The target is a carboxymuconolactone decarboxylase family protein from Neobacillus.

Target sequence: METRYERGLKLLAEVVGLPAHRTKAKLDSFAPEAGIFLAEYFGDFYSRPQLDLKTREMVTLTALAATGKLPQLKVHLQAALNTGCTAEEIKEIMMQLILYTGFPTALNALDTVHEFFNEKENE

Starting nanobody, numbered sequentially along the chain: EVKLVESGGGLVQPGGSLRLSCAASGSIDDFVLMGWYRQTPGKQRDLVADIIRDGTTVYGDSVKGRFTISRDNTKNTVYLQMNSLKPEDTAVYYCYGPDSNKNSYWGQGTQVTVSS

Modelled complex:
């Protein structure tokens, strides 16, 4: 029988990959309950069938960008690619934020997207 | 008390191979996730690879395609097969196993040196 923790770890690996497992390992060293919550809660929401994983990541990108959580946004840009989003779709999400969050929030998100793709080209 | 003990490190030439082992003194079923970190001089520990009880794996970008992590739940052991080794792989390699009960276990480390 799969636990919430085990389900969450598998979904983190599938959706996010290395960055999520790296974050979890850091949490395990100084705030282990947060590391457990990260895996369990991620699995609790991302295992729900009402939205596919691509759609869930588009919602996640929007929420993180709109609330200014730029380090987590960068992590989830990789997750968006892993679940099938294109670079064009990612940029469009941030463009749409202009309407509802204003330019400064959207520009911060676009800068993060630009940094992310520049880093991938240099890999 | 659970302890993790690494073995298999050593000196190897570029292009060579090593296989690291990590034996857990307790039941490996307490470790949904097990993995390997490495620490190079002057840097923080970095995730090399980890593996979930069901065999799902995650690899660092610099080792993907060259390293293979595996686990044998009947022997309470996790393995790291390292192929096509490069001087940049020189580091102390640590076995790592967080459990679902807020405990984190680290081995003492094993030195891997890739040099002519």
């Amino acid at each position: 029988m799969e636990t919430r923790y085990e389900r969450g770890l598998k979904l983190l690996a599938e959706v996010v990959g290395l960055p999520a497992h790296r974050t979890k390992a850091k949490l395990d060293s100084f705030a282990p309950e947060a590391g457990i919550f990260l895996a369990e809660y991620f699995g609790d929401f991302y295992s729900r069938p009402q939205l596919d994983l691509k759609t869930r990541e588009m919602v996640t990108l929007t929420a993180l960008a709109a609330t200014g959580k730029l380090p987590q946004l960068k992590v989830h840009l990789q997750a968006a690619l892993n679940t099938g989003c294109t670079a064009e779709e990612i940029k469009e999400i941030m463009m749409q934020l202009i309407l509802y969050t204003g330019f400064p929030t959207a520009l911060n998100a676009l800068d993060t997207v630009h940094e992310f793709f520049n880093e991938k080209e240099n890999e | 008390e659970v302890k993790l003990v690494e073995s298999g490190g050593g000196l190897v030439q570029p292009g060579g191979s090593l296989r690291l082992s990590c034996a857990a003194s307790g039941s490996i079923d307490d470790f949904v996730l097990m993995g390997w970190y490495r620490q190079t001089p002057g840097k923080q520990r970095d995730l090399v690879a980890d593996i979930i009880r069901d065999g799902t794996t995650v690899y660092g970008d610099s080792v993907k395609g060259r390293f293979t992590i595996s686990r044998d739940n009947t022997k309470n052991t996790v393995y790291l097969q390292m192929n096509s080794l490069k001087p940049e792989d020189t580091a102390v390699y640590y076995c790592y196993g967080p459990d679902s009960n807020k405990n984190s276990y680290w081995g003492q480390g094993t030195q891997v040196t890739v040099s002519s």

All structures and binding effects described here are computed predictions, not measurements.

The first trial, V32R, comes out far behind the starting design in the prediction. The binder's V32, in CDR1, rests against target Y5, E6 and L9, whereas the arginine variant cannot be placed reliably on the target. A long, charged side chain probably fits poorly in this space, even with a glutamate nearby.

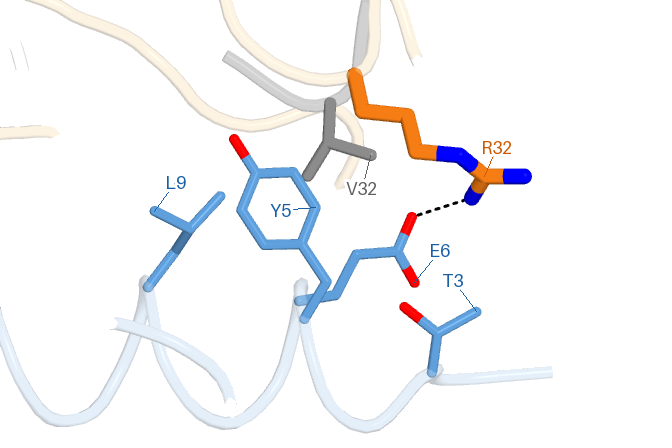
V32R beside target T3, Y5, E6 and L9, with the old side chain in gray, the new one in orange and target residues in blue. Here and below, any dashes link polar atoms that lie close in one sampled model; the discussion ignores those that don't recur across predictions.

S104G, in CDR3, is expected to give a weaker binder than the starting design. Serine hydrogen-bonds to the backbone of target D28, while glycine has no hydroxyl and makes no lasting contact. Binder K102 also loses its packing and salt bridge with target E33, which suggests that the edit loosens the surrounding loop.

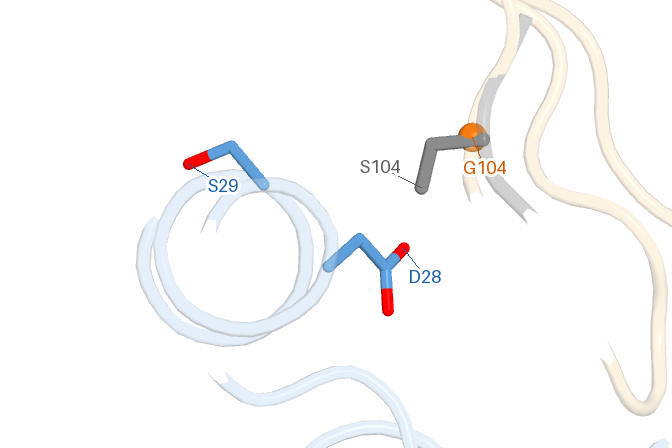
S104G with target D28 and S29.

With D50H, the design falls far behind in the prediction. The CDR2 aspartate lies against target H21 and hydrogen-bonds to it, and histidine leaves the binding mode uncertain. The larger ring likely cannot reproduce the way a carboxylate accepts that bond.

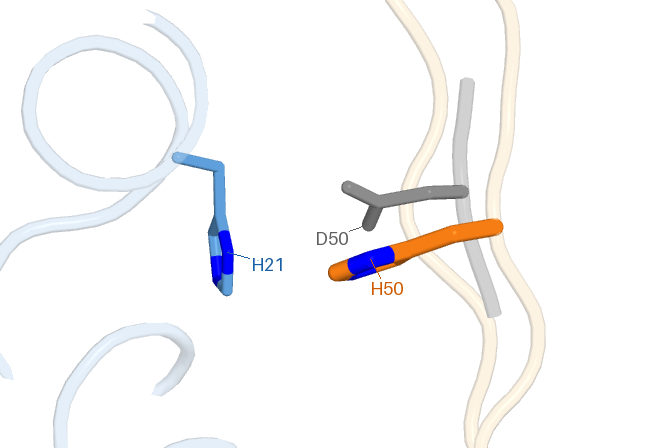
D50H next to target H21.

K102L is expected to weaken binding. The CDR3 lysine lies along target P32, E33 and I36 and forms a salt bridge with E33. With leucine, the nanobody sits differently, and the side chain meets target L9, L12, A13, A20, H21 and K24. The lysine's charge may therefore help set the original orientation.

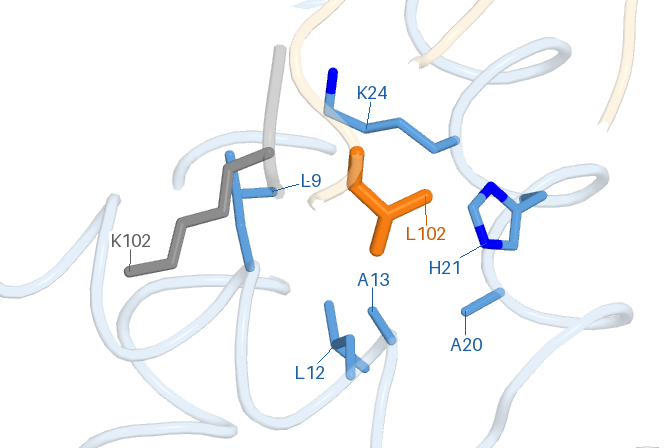
K102L with target L9, L12, A13, A20, H21 and K24, the old binder overlaid on the new pose.

The prediction puts S104Y far behind the starting design. Tyrosine still hydrogen-bonds to target D28 and adds packing against P32 and I36. However, binder K102 loses its packing on target E33 and pairs with E40, close to the positive R4, while binder D50 stops packing against target H21. These shifts may outweigh what the ring adds.

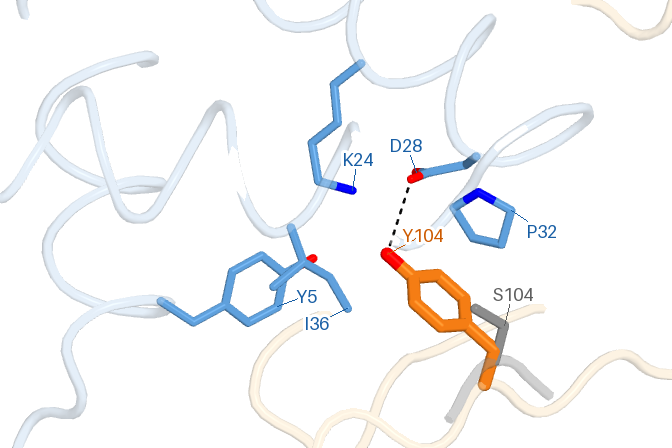
S104Y with target Y5, K24, D28, P32 and I36, the old binder superimposed on the new pose.

Y59I, in CDR2, comes out ahead in the prediction and is carried forward in the best design so far. Both tyrosine and isoleucine only graze target L18, so direct contact does not explain the gain. The binder's framework residue L47 now packs against target R22, which points to a possible indirect improvement in fit.

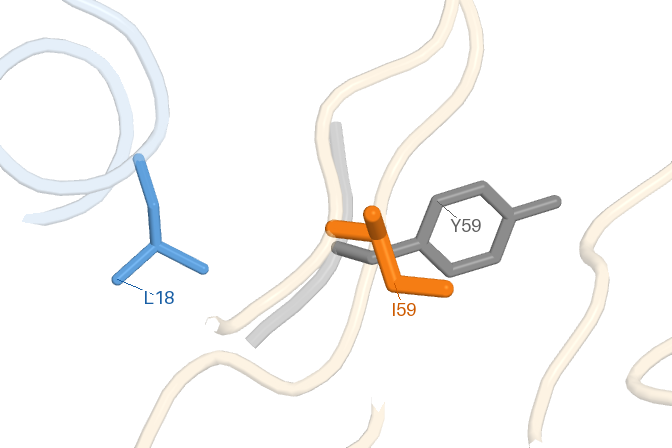
Y59I near target L18.

Tried again, now on the Y59I design, S104Y is expected to be a much weaker binder. Serine only brushes target D28 in this background, while tyrosine presses against D28 and P32. Binder Y96 loses contact with target A25, and binder K102 gives up packing on target P32 and E33 while pairing with E40. The ring again appears to displace its neighbors.

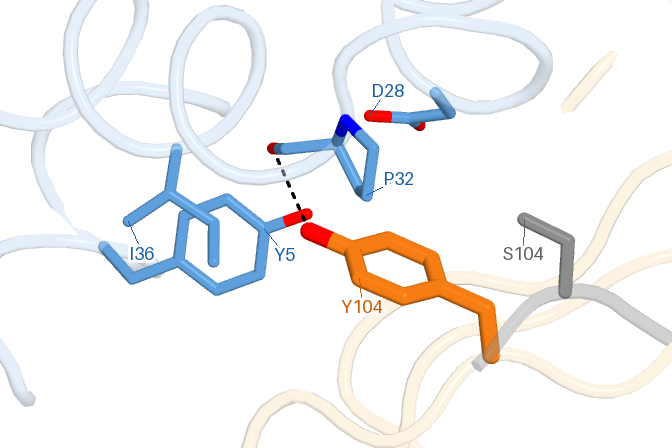
S104Y among target Y5, D28, P32 and I36.

S104R also lands far behind the best design so far in the prediction. Arginine reaches target P32 but forms no salt bridge with the nearby D28. Binder Y96 and K102 change contacts just as they do with tyrosine, so the positive charge seems to offer no compensation.

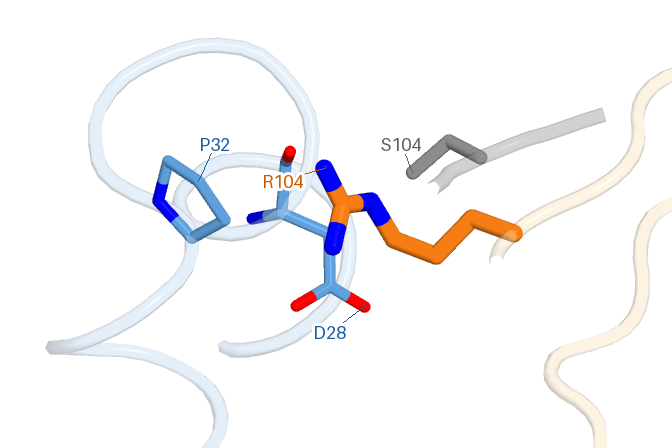
S104R alongside target D28 and P32.

N103T leaves predicted binding about the same and is not kept. Neither asparagine nor threonine makes a persistent contact with the target, which is consistent with this CDR3 side chain contributing little to the interface.

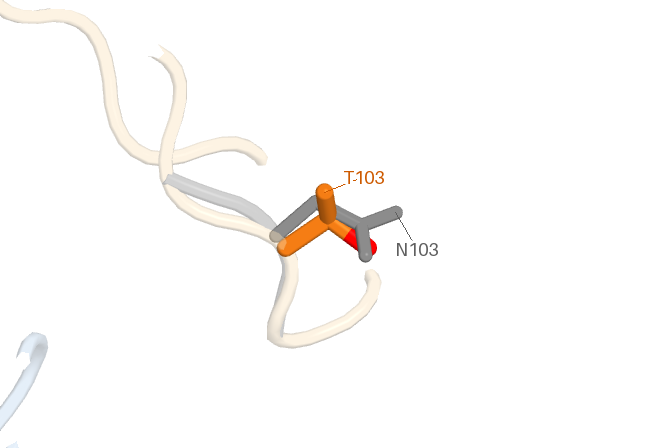
N103T, with no target residue close enough to be drawn.

S104F is expected to bind more weakly than the best design so far, though the loss is smaller than with tyrosine. Phenylalanine contacts target D28 and P32, and binder P98, K102 and W106 gain contacts with target Y5, E40 and S29, respectively. In exchange, binder L47, D50 and Y96 lose their respective packing on target R22, H21 and A25, apparently an unfavorable trade.

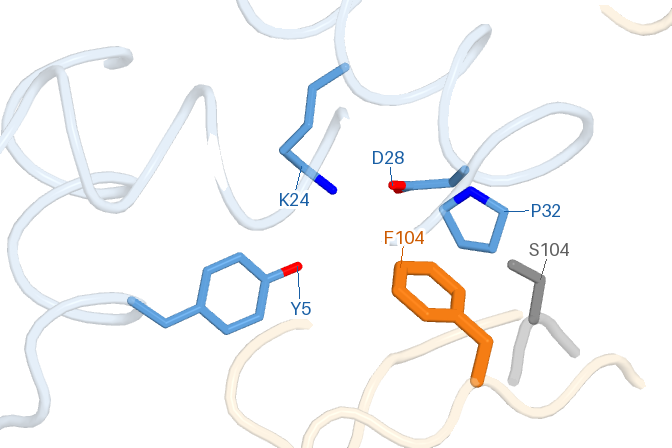
S104F with target Y5, K24, D28 and P32.

S104M comes out about level in the prediction, and serine stays. Methionine lies against target D28, P32 and I36, and may adapt to the space better than a rigid ring or a charged arginine. Here too, binder K102 pairs with target E40 and binder Y96 leaves target A25, so those shifts alone cannot explain the losses with the other large side chains.

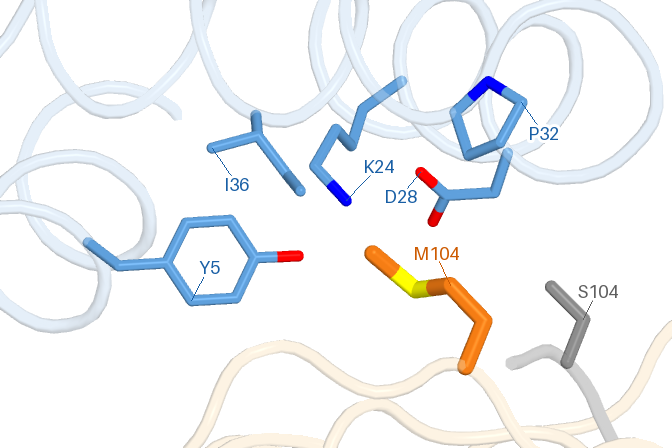
S104M among target Y5, K24, D28, P32 and I36.

S100Y is expected to make a stronger binder, and it joins Y59I in the best design so far. The CDR3 serine only skims target I36, whereas tyrosine packs against target E6 and hydrogen-bonds to it. Binder T56 also gains contact with target K10. The added reach seems to outweigh the loss of binder Y37's contact with target A25 and the approach of binder D54 to the similarly charged target E2.

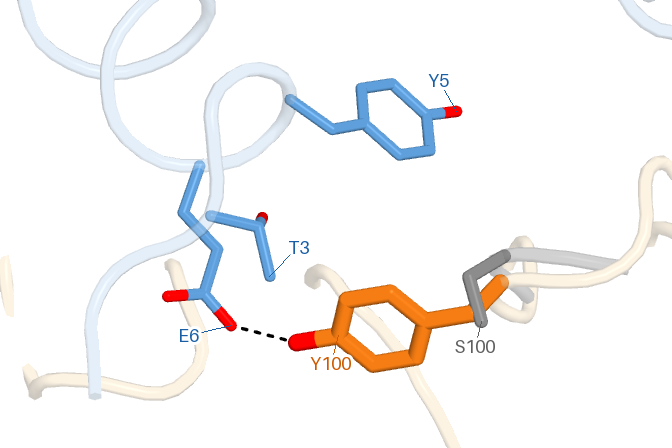
S100Y beside target T3, Y5 and E6.

Against this new best design, Y96T comes out far behind in the prediction. The CDR3 tyrosine covers target A25 and D28 and hydrogen-bonds to D28. Threonine makes no stable contact, probably because it is too short. Despite some new packing elsewhere, binder V32, L47 and I52 also lose contact with target L9, L18 and H21, respectively.

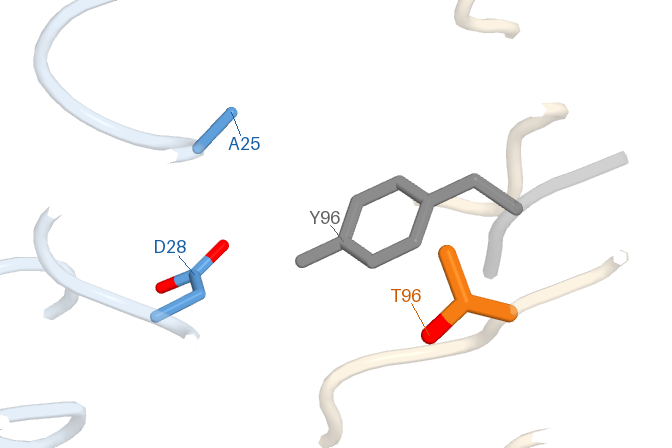
Y96T with target A25 and D28.

I59L makes no clear difference to predicted binding, so isoleucine is retained. Both isomers make only glancing contact with target L18, and new packing between binder Y100 and target Y5 brings no evident benefit. The position appears to accept either branching pattern.

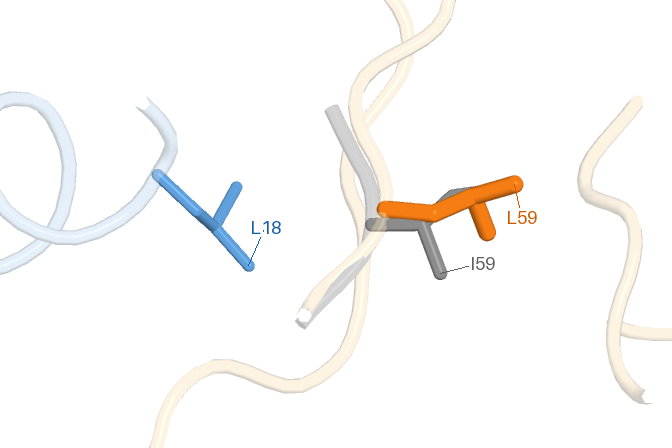
I59L near target L18.

A much weaker binder is expected from T56Q. The CDR2 threonine sits against target K10, while the longer glutamine contacts A13 instead. Binder R53 loses a salt bridge with target E6, and binder K102 no longer packs on target P32 and E33. The extra length may disturb the fit well beyond the edited loop.

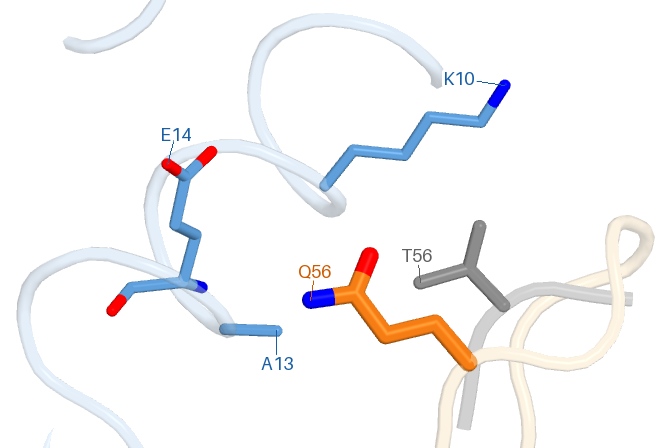
T56Q alongside target K10, A13 and E14.

D50N drops the design far behind in the prediction. Aspartate hydrogen-bonds to target H21, and with asparagine no dependable binding mode emerges. Since asparagine is nearly the same size and can also form hydrogen bonds, this trial and D50H together suggest that the negatively charged carboxylate itself matters.

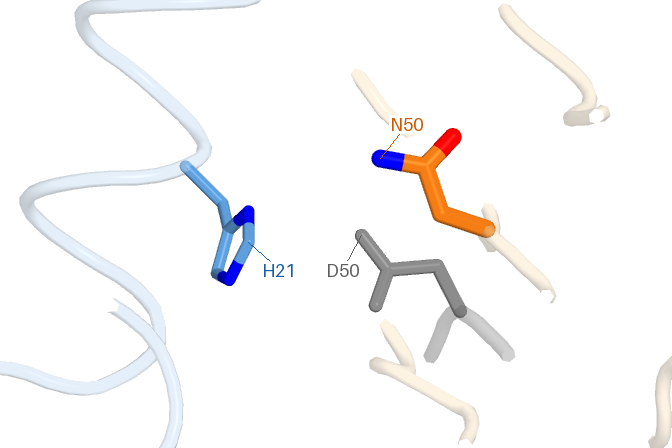
D50N next to target H21.

P98Y is expected to be a far weaker binder. The CDR3 proline makes only light contact with target Y5, K24 and D28, yet the tyrosine variant has no reliably modelled position on the target. Proline may hold the loop in shape, or the aromatic ring may lack room; this trial does not separate the two.

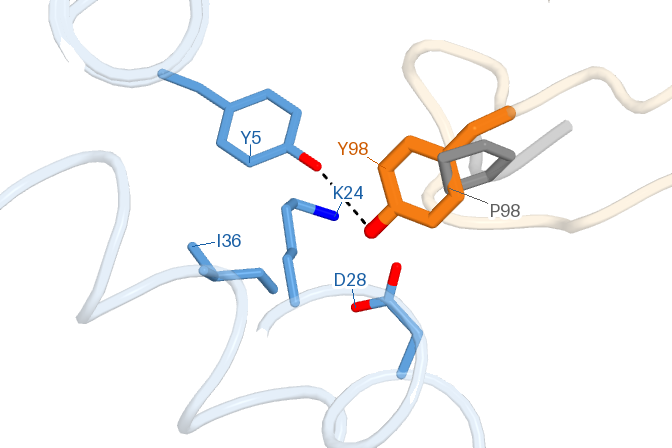
P98Y among target Y5, K24, D28 and I36.

In the prediction, V58I trails the best design so far by a wide margin. The CDR2 valine nestles against target A13, L18 and H21, but isoleucine keeps only the A13 packing. Binder R53 loses its salt bridge with target E6, and binder T56 loses contact with target K10. Even one added carbon appears to be too much for this site.

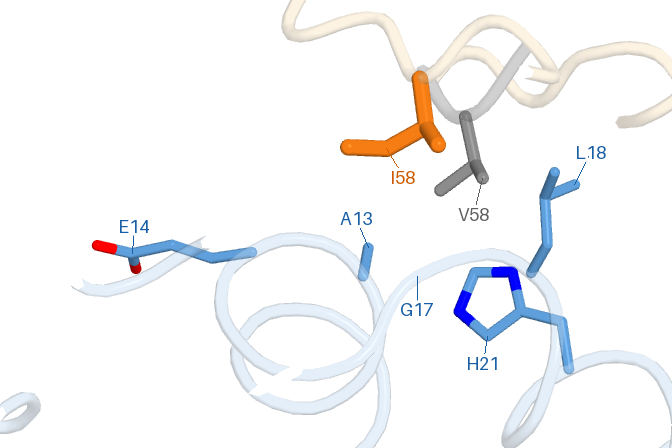
V58I with target A13, E14, G17, L18 and H21.

Y96E is expected to weaken binding greatly. It removes the tyrosine's packing on target A25 and D28 and its hydrogen bond, and places a negative charge near D28. Repulsion probably contributes, but the similar outcome with neutral threonine suggests that losing the tyrosine is costly in itself.

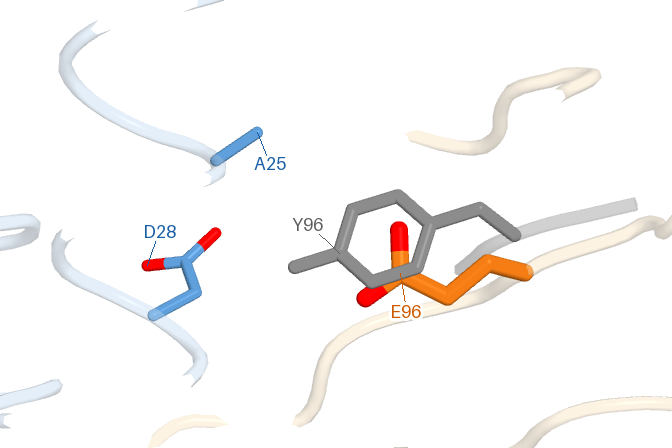
Y96E beside target A25 and D28.

The best design overall is Y59I+S100Y, which comes out far ahead of the starting nanobody in the prediction and has a confidently modelled interface.

Final sequence: EVKLVESGGGLVQPGGSLRLSCAASGSIDDFVLMGWYRQTPGKQRDLVADIIRDGTTVIGDSVKGRFTISRDNTKNTVYLQMNSLKPEDTAVYYCYGPDYNKNSYWGQGTQVTVSS

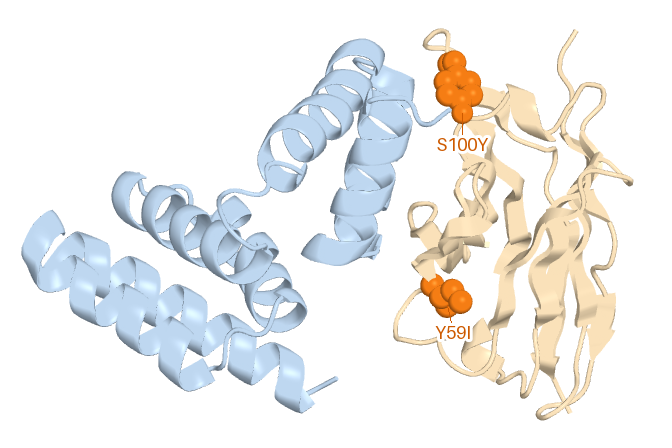
The whole final complex, with the target in pale blue, the binder in pale orange and the side chains changed by Y59I+S100Y as orange spheres.

For this target, the predictions favor compact side chains against the helical surface formed by Y5, L9, K10, A13, L18 and H21. Binder V32, L33, L47, I52, T56 and V58 supply that packing, and the larger replacements tried at 32, 56 and 58 are all strongly disfavored. Specific polar pairs complete the fit: an aspartate at binder position 50 for target H21, a tyrosine at 96 for target A25 and D28, a tyrosine at 100 for target E6, and a lysine at 102 for target E33. Binder D46, R53 and D54 add modelled salt bridges to target R22, E6 and K10, respectively, though no trial tests them.

At positions that make little direct contact, the predictions favor isoleucine or leucine at 59, proline at 98, and serine or methionine at 104 over glycine, arginine, phenylalanine or tyrosine. They argue against removing the charge at 50 or 102, placing a short or acidic residue at 96, and adding bulk that wins local contacts at the expense of the rest of the interface.